# Mutating a nanobody against a DUF721 domain-containing protein

The target is a DUF721 domain-containing protein from Bacteroidota.

Target sequence: MAKRPNLRDMGDVMQQITGHLKDRPGFHLAACNQALHQLLGEGNHAGIRKVHLRDNTLVLYLKSDALRHELSMQKTHLLVAINESLDGVMTLEGVELK

Starting nanobody: QVQLQESGGGLVQAGGSLRLSCAASEHISGIRIVGWFRQAPGKEREFVAAIRVSSGRTYYADSVKGRFTISRDNAKRTQYLQMSSLKPEDTAVYYCAANKGSGGIFLLSDADYWGQGTQVTVSS

This is the structural model for those sequences.
Amino acid sequence: MAKRPNLRDMGDVMQQITGHLKDRPGFHLAACNQALHQLLGEGNHAGIRKVHLRDNTLVLYLKSDALRHELSMQKTHLLVAINESLDGVMTLEGVELK
Amino acid sequence: QVQLQESGGGLVQAGGSLRLSCAASEHISGIRIVGWFRQAPGKEREFVAAIRVSSGRTYYADSVKGRFTISRDNAKRTQYLQMSSLKPEDTAVYYCAANKGSGGIFLLSDADYWGQGTQVTVSS
């Protein structure tokens, strides 16, 4: 049975609207911060003083040496986990801890 | 009170292998990540490896990747750490840990349950 053509369904419309938002300044940074919040949870996310996105490198400024040390031991896994949460939005090439 | 119990530690020569086990004293509902941390003399406790209970996805500290393998037997509620190509710097007390909360990465501060530790000593 051939699929009947139709006006763009709501899924396609939402994808186009989301695509436009993805081009706005700051959208990528907001997505990164949301990914960090989901991955770290409220308590550990509160240990991040500031987040900065430089090109495709996410820079985290951390409030404590203990948190910085822990994340430094898992930098590769942190990057992979963040990118999984960013699927369809962007792809980071690196994470820096400061 | 739920307790995690490690076993399998000991003395082993450099280049050797050792398998650690960790079992819970009773079922813990809602466990999402289980894993291992270690503490060498004079150092802070540090992440070694973790496995996500639902997916089986594994994560490793960069210092052990390729040499250590974490696995889980869901029926026995037991996780294992297979350590190979051991080096003197792997000498530490190894702690089993479990987390009910975050699903992304396993940080020291996230652990809800800890074991009492098992000593691993790697001689040259």
């Amino acid at each position: 049975m051939a699929k009947r053509p139709n006006l763009r369904d709501m899924g396609d419309v939402m994808q186009q609207i989301t695509g436009h938002l993805k081009d706005r300044p700051g959208f990528h940074l907001a997505a990164c911060n949301q990914a960090l919040h989901q991955l770290l949870g409220e308590g550990n996310h509160a240990g991040i003083r500031k987040v900065h996105l430089r090109d495709n490198t996410l820079v985290l400024y951390l409030k404590s040496d203990a948190l910085r040390h822990e994340l430094s031991m898992q930098k590769t896994h942190l990057l992979v986990a963040i990118n999984e949460s960013l699927d369809g939005v962007m792809t980071l090439e690196g994470v820096e801890l400061k | 009170q739920v307790q995690l119990q490690e076993s399998g530690g000991g003395l082993v020569q450099a280049g050797g292998s050792l398998r650690l086990s960790c079992a819970a004293s009773e079922h813990i509902s809602g466990i999402r990540i289980v894993g291992w941390f270690r503490q060498a003399p004079g150092k802070e406790r540090e992440f070694v490896a973790a496995i996500r209970v639902s997916s089986g996805r594994t994560y490793y500290a960069d210092s052990v990747k390729g040499r250590f393998t974490i696995s889980r037997d869901n029926a026995k509620r037991t996780q294992y750490l297979q350590m190979s190509s051991l080096k003197p710097e792997d000498t530490a007390v190894y702690y089993c840990a479990a987390n009910k909360g975050s699903g992304g990465i396993f940080l020291l501060s996230d652990a809800d349950y800890w074991g009492q530790g098992t000593q691993v000593t790697v001689s040259s």

All structures and outcomes here are computed predictions, not measurements, and real binding may differ.

## Step 1: R57N and G104I

In the nanobody, numbered sequentially, R57N replaces a CDR2 arginine that forms a salt bridge with target Glu84. G104I replaces a CDR3 glycine that grazes target Leu39 and Ala81.

Predicted binding is about unchanged, and the starting design remains the running best. Asn57 has no steady partner, while Ile104 packs against target Leu39 and shares a backbone hydrogen bond with it. Loss and gain may cancel.

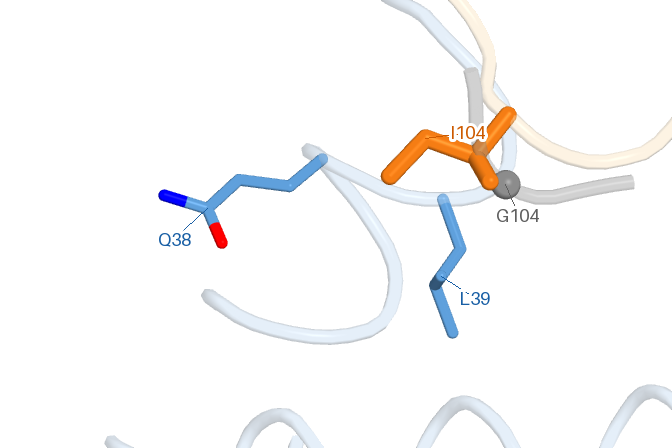
G104I, with the old residue gray, the new side chain orange, and target Gln38 and Leu39 blue. Here and below, any dashes link polar atoms that lie close in one sampled model; the description keeps to bonds found in a majority of the models.

## Step 2: I105V and S109D

I105V shortens a CDR3 side chain resting on target Leu78. In the same loop, S109D replaces a serine lightly touching target Asn44 and Glu70.

The pair is expected to hurt and is dropped. The variant cannot be placed confidently on the target, perhaps because Asp109 brings a negative charge near that of Glu70.

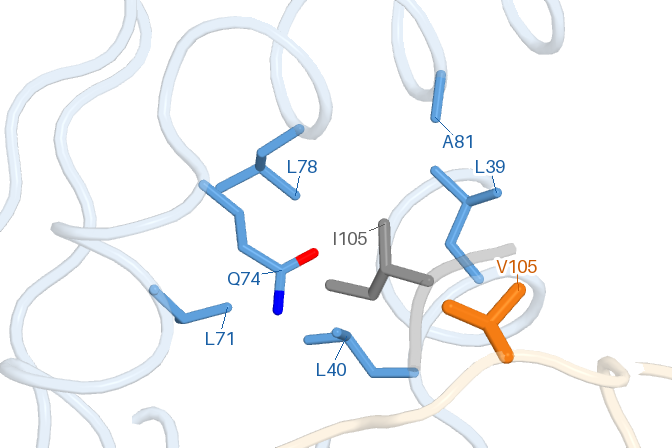
I105V laid onto the earlier pose, with target Leu39, Leu40, Leu71 and Leu78.

## Step 3: Y59F and F106Y

Y59F removes the hydroxyl from a CDR2 ring lying against target His77. F106Y adds one to a CDR3 residue whose backbone hydrogen-bonds to target Gln74.

Predicted binding is reduced, so neither mutation is kept. No reliable complex emerges to show whether the fault lies with the missing hydroxyl or the added one.

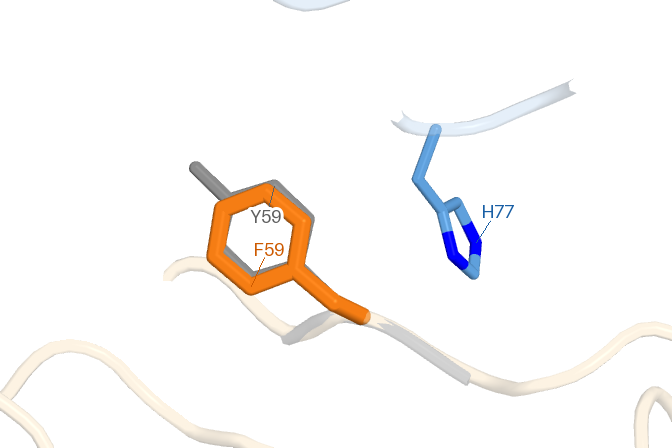
Y59F laid onto the earlier pose, beside target His77.

## Step 4: I105V and S109R

I105V again trims the isoleucine on target Leu78, while S109R replaces the serine near target Asn44 and Glu70.

The pair is predicted to be harmless, but does not displace the running best. Val105 makes only glancing contacts. Arg109 lies against target Leu67 and Glu70, bonding to the latter through its backbone. This variant differs from that of step 2 only at position 109, so arginine suits the site better than aspartate, plausibly because of its charge.

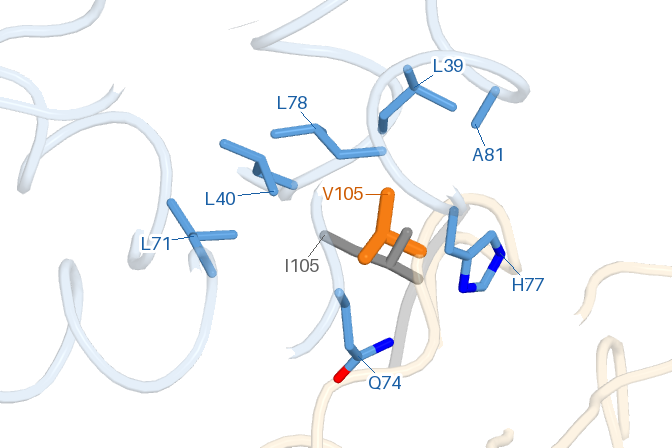
I105V among target Leu39, Gln74, His77, Leu78 and Ala81.

## Step 5: Y59W and I105V

Y59W enlarges the ring against target His77, and I105V shortens the side chain on target Leu78.

This variant is expected to be a much stronger binder and becomes the running best. Trp59 keeps the His77 contact and both packs against and hydrogen-bonds to target Gln74, while Val105 brushes several target leucines. Binder Phe47 gains contact with target Met73, and the binder's Gly104 backbone bonds to His77, although binder Asp62 loses its bond to target Thr76.

The indole, with its broad face and NH donor, probably suits this helical surface. Since I105V brings no gain in its earlier pairings, Trp59 is the likelier cause, though it is not tested alone.

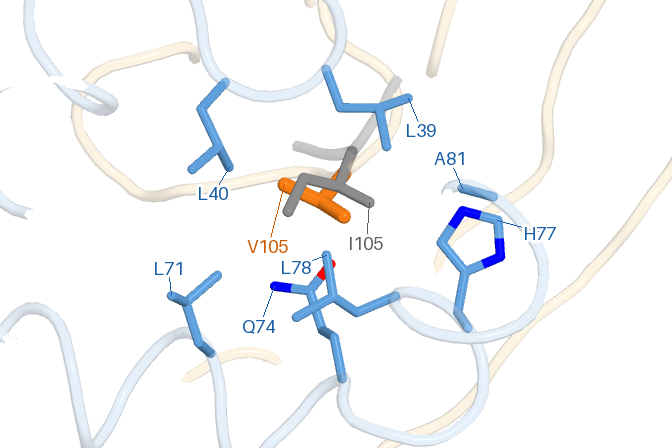
I105V with target Leu39, Leu40, Leu71, Gln74, His77 and Leu78.

## Step 6: R52L and G104F

R52L changes a CDR2 residue with no lasting target contact. G104F replaces the glycine whose backbone now bonds to target Leu39 and His77.

Predicted binding is essentially unchanged, and the running best stands. Leu52 also finds no partner. Phe104 retains both bonds and leans on Leu39, and binder Val105 meets target Leu40. Extra packing here seems to add little.

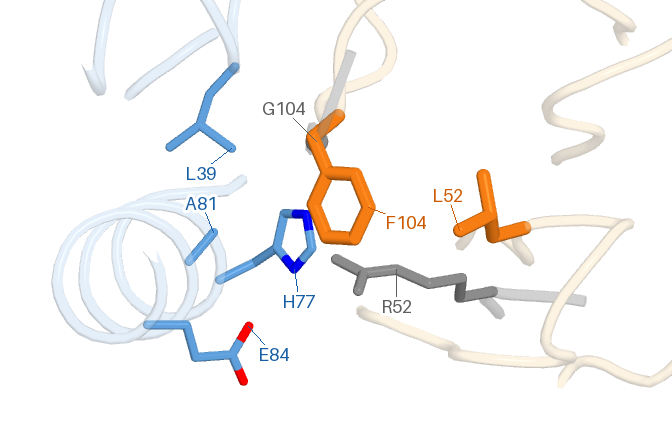
G104F and R52L, with target Leu39, His77, Ala81 and Glu84.

## Step 7: S102Y and S109N

S102Y enlarges a CDR3 residue that skims target Gln38. S109N replaces a serine now hydrogen-bonded to target Asn44.

The mutations are expected to neither help nor hurt, and are not kept. Tyr102 still only skims Gln38, Asn109 preserves the bond, and binder Leu107 gains contact with target Leu71. One small polar residue apparently substitutes for another at 109.

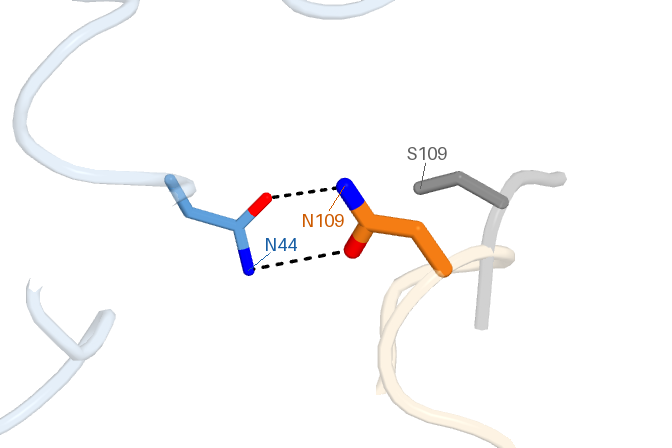
S109N beside target Asn44.

## Step 8: V105I and F106Y

V105I restores isoleucine where valine sits loosely among the target's leucines. F106Y alters the residue whose backbone bonds to target Gln74.

Predicted binding is sharply reduced, and both are discarded. No dependable pose is found. The starting design accommodates Ile105, so suspicion falls on Tyr106, which is shared with step 3.

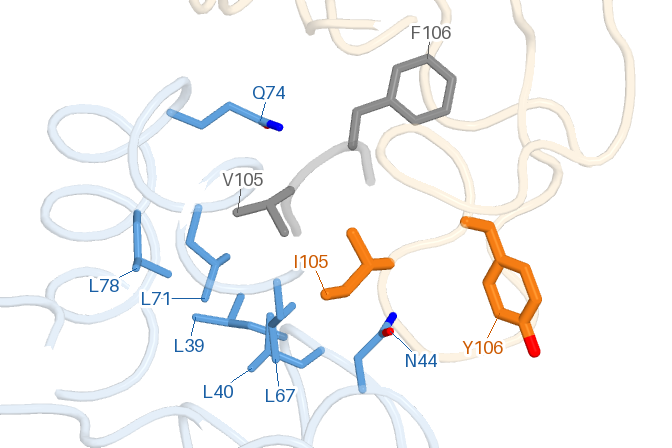
V105I and F106Y laid onto the earlier pose, with target Leu40, Leu67, Leu71, Gln74 and Leu78.

## Step 9: F106Y and S109I

F106Y again modifies the residue bonded to target Gln74, and S109I replaces the serine bonded to target Asn44.

The variant is expected to be a far weaker binder and is set aside. Its placement is uncertain. Isoleucine has no side-chain hydrogen bond to offer, and the Tyr106 hydroxyl may fit poorly near the target's leucines, so either could contribute.

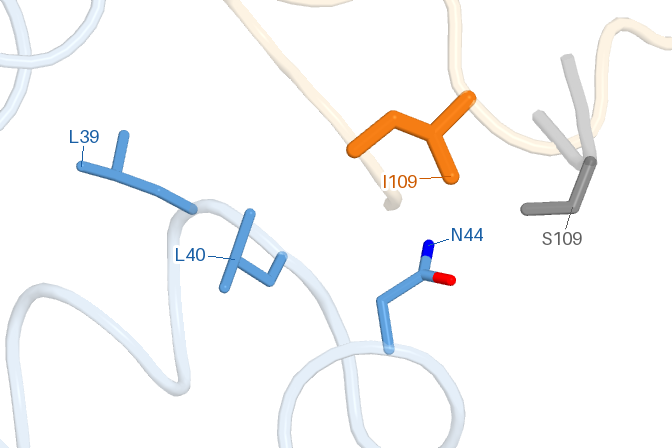
S109I laid onto the earlier pose, with target Leu39, Leu40 and Asn44.

## Step 10: N99A and G103S

Both mutations lie in CDR3. N99A replaces a residue without steady target contact, and G103S a glycine that just reaches target Gln38 and Leu39.

Predicted binding is improved, and both join Y59W and I105V in the running best. Ser103 hydrogen-bonds to the Leu39 backbone, while Ala99 remains unengaged. In the framework, Asp62 bonds to target Met73 and Thr76, though binder Phe47 and Trp59 lose their packing against target Met73 and Gln74, respectively. The new bonds may explain the gain, but an effect of Ala99 on loop shape is also possible.

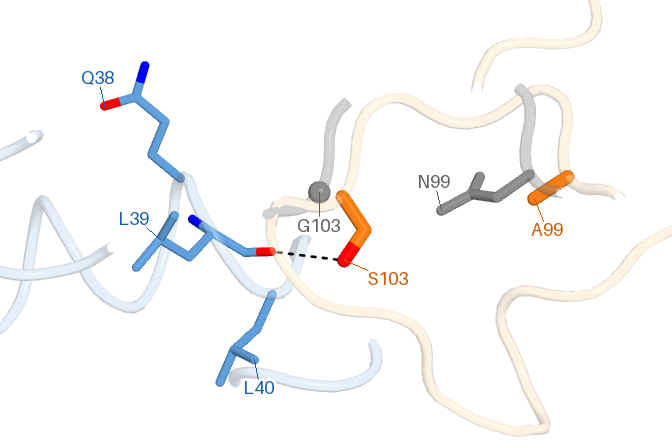
G103S and N99A, with target Gln38, Leu39 and Leu40.

## Step 11: S109I and D110F

S109I and D110F put hydrophobic side chains at two CDR3 positions that hydrogen-bond to target Asn44.

The pair is predicted to be very harmful and is rejected. The nanobody has no trustworthy pose, possibly because the Asn44 amide loses two polar partners at once.

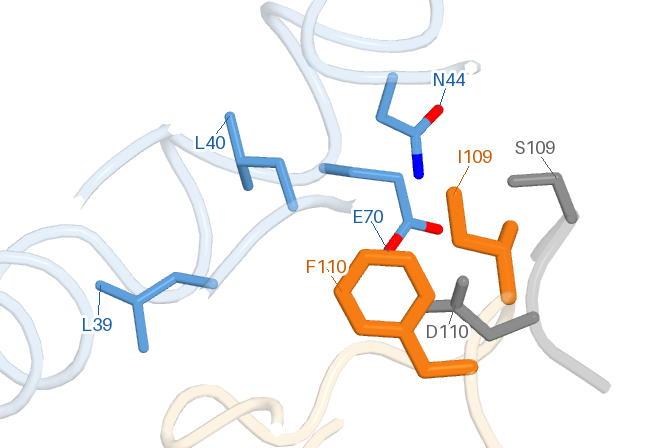
D110F and S109I, with target Leu39, Leu40, Asn44 and Glu70.

## Step 12: S103Q and L107P

S103Q lengthens the side chain bonded to the backbone of target Leu39. L107P replaces a CDR3 leucine lying against target Asn44 and Glu70.

These mutations are expected to hurt greatly, leaving the running best in place. No clear binding mode emerges. Proline may distort a stretch where binder residues 106 and 108 make backbone bonds to the target, although Gln103 could share the blame.

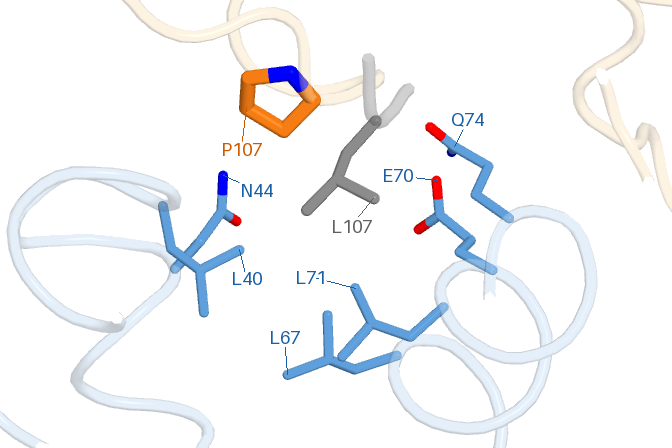
L107P laid onto the earlier pose, with target Asn44, Leu67, Glu70 and Leu71.

## Step 13: G104D and L108Y

G104D adds charge at the glycine bonded to target Leu39 and His77. L108Y replaces a CDR3 leucine that holds target Glu70 through packing and a backbone hydrogen bond.

Predicted binding is greatly reduced, and neither is retained. Both positions keep their backbone bonds, but Tyr108 no longer packs against Glu70, and Asp104 presses on Leu39. The bonds from binder Asp62 to target Met73 and binder Ser109 to target Asn44 disappear. A carboxylate against a leucine may be costly, as may the lost packing.

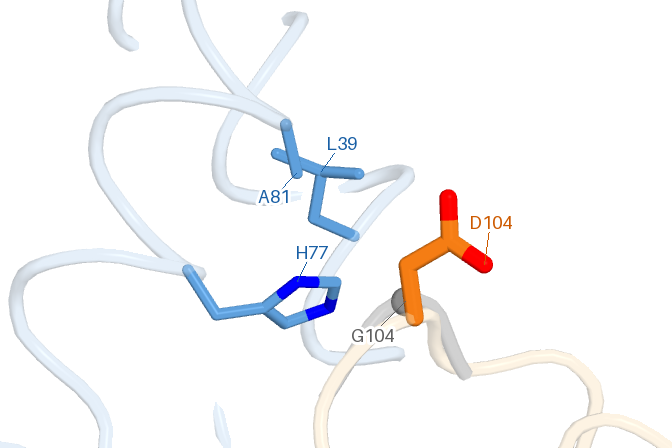
G104D with target Leu39, His77 and Ala81.

## Step 14: V105H and F106L

V105H replaces the valine that brushes target Leu39, Leu40, Leu71 and Leu78. F106L removes the ring from the residue bonded to target Gln74.

A much weaker binder is expected, so the running best is unchanged. With no credible pose, the cause is uncertain: polar histidine may suit the leucines poorly, or position 106 may need the shape of phenylalanine.

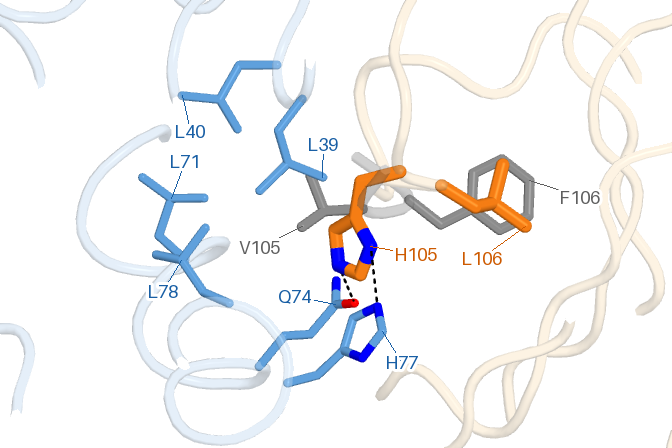
V105H and F106L, with target Leu39, Leu40, Leu71, Gln74 and Leu78.

## Step 15: R57V and L107V

R57V replaces the arginine paired with target Glu84, and L107V shortens the leucine against target Asn44 and Glu70.

The combination is predicted to be harmful and is dropped. Val57 makes no steady contact, and Val107 stays packed only against Glu70. Because the salt bridge is lost without net cost in step 1, the shorter reach of Val107 is the likelier explanation.

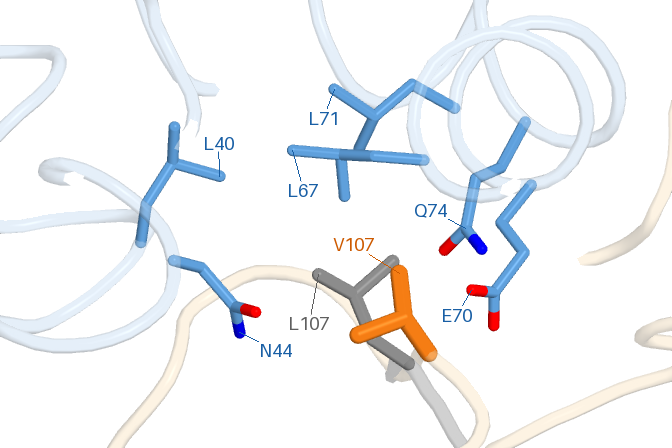
L107V with target Asn44, Leu67, Glu70 and Leu71.

## Step 16: R57N and S103W

R57N again replaces the partner of target Glu84. S103W puts a large ring in place of the serine bonded to target Leu39.

The pair is expected to help and enters the running best. Trp103 lies against target Leu40 and the adjoining loop residue Gly41. Binder Val105 settles onto target Gln74 and Leu78, and binder Leu107 onto target Leu71. Asn57 has no stable partner, and binder Asp62 loses both its bonds. Closer CDR3 packing probably outweighs the lost polar contacts, though neither mutation is tested alone.

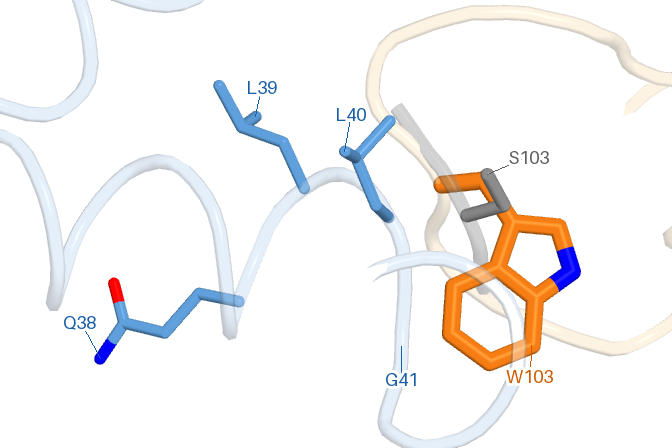
S103W with target Gln38, Leu39, Leu40 and Gly41.

## What the target wants from a binder

The best design overall comes from step 16. It carries R57N, Y59W, N99A, G103W and I105V, has a confidently modelled interface, and is expected to bind far more strongly than the starting nanobody.

Final sequence: QVQLQESGGGLVQAGGSLRLSCAASEHISGIRIVGWFRQAPGKEREFVAAIRVSSGNTWYADSVKGRFTISRDNAKRTQYLQMSSLKPEDTAVYYCAAAKGSWGVFLLSDADYWGQGTQVTVSS

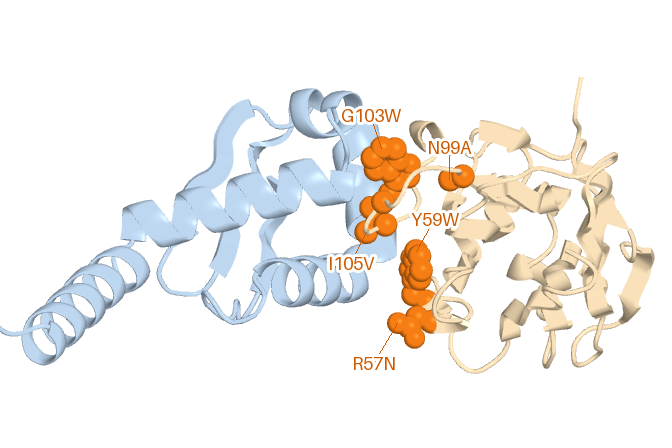
The final complex, with the target pale blue, the binder pale orange and side chains that differ from the start as orange spheres.

The predictions favor a CDR3 whose backbone at 104, 106 and 108 hydrogen-bonds to the target's helices at Leu39, His77, Gln74 and Glu70. Around these bonds they favor hydrophobic binder side chains (Trp103, Val105, Phe106, Leu107 and Leu108), followed by polar residues at 109 and 110 for target Asn44. Outside CDR3, Trp59 engages target Gln74 and His77, and framework Glu46 and Phe47 rest on target Met73 and Gln74. The salt bridge to target Glu84 appears dispensable.

Because the mutations come in pairs, most warnings are tentative. The predictions disfavor replacing the binder's Phe106, even with tyrosine, and putting proline or valine at 107. They also count against aspartate at 104 or 109, histidine at 105, tyrosine at 108, and hydrophobic residues at 109 and 110.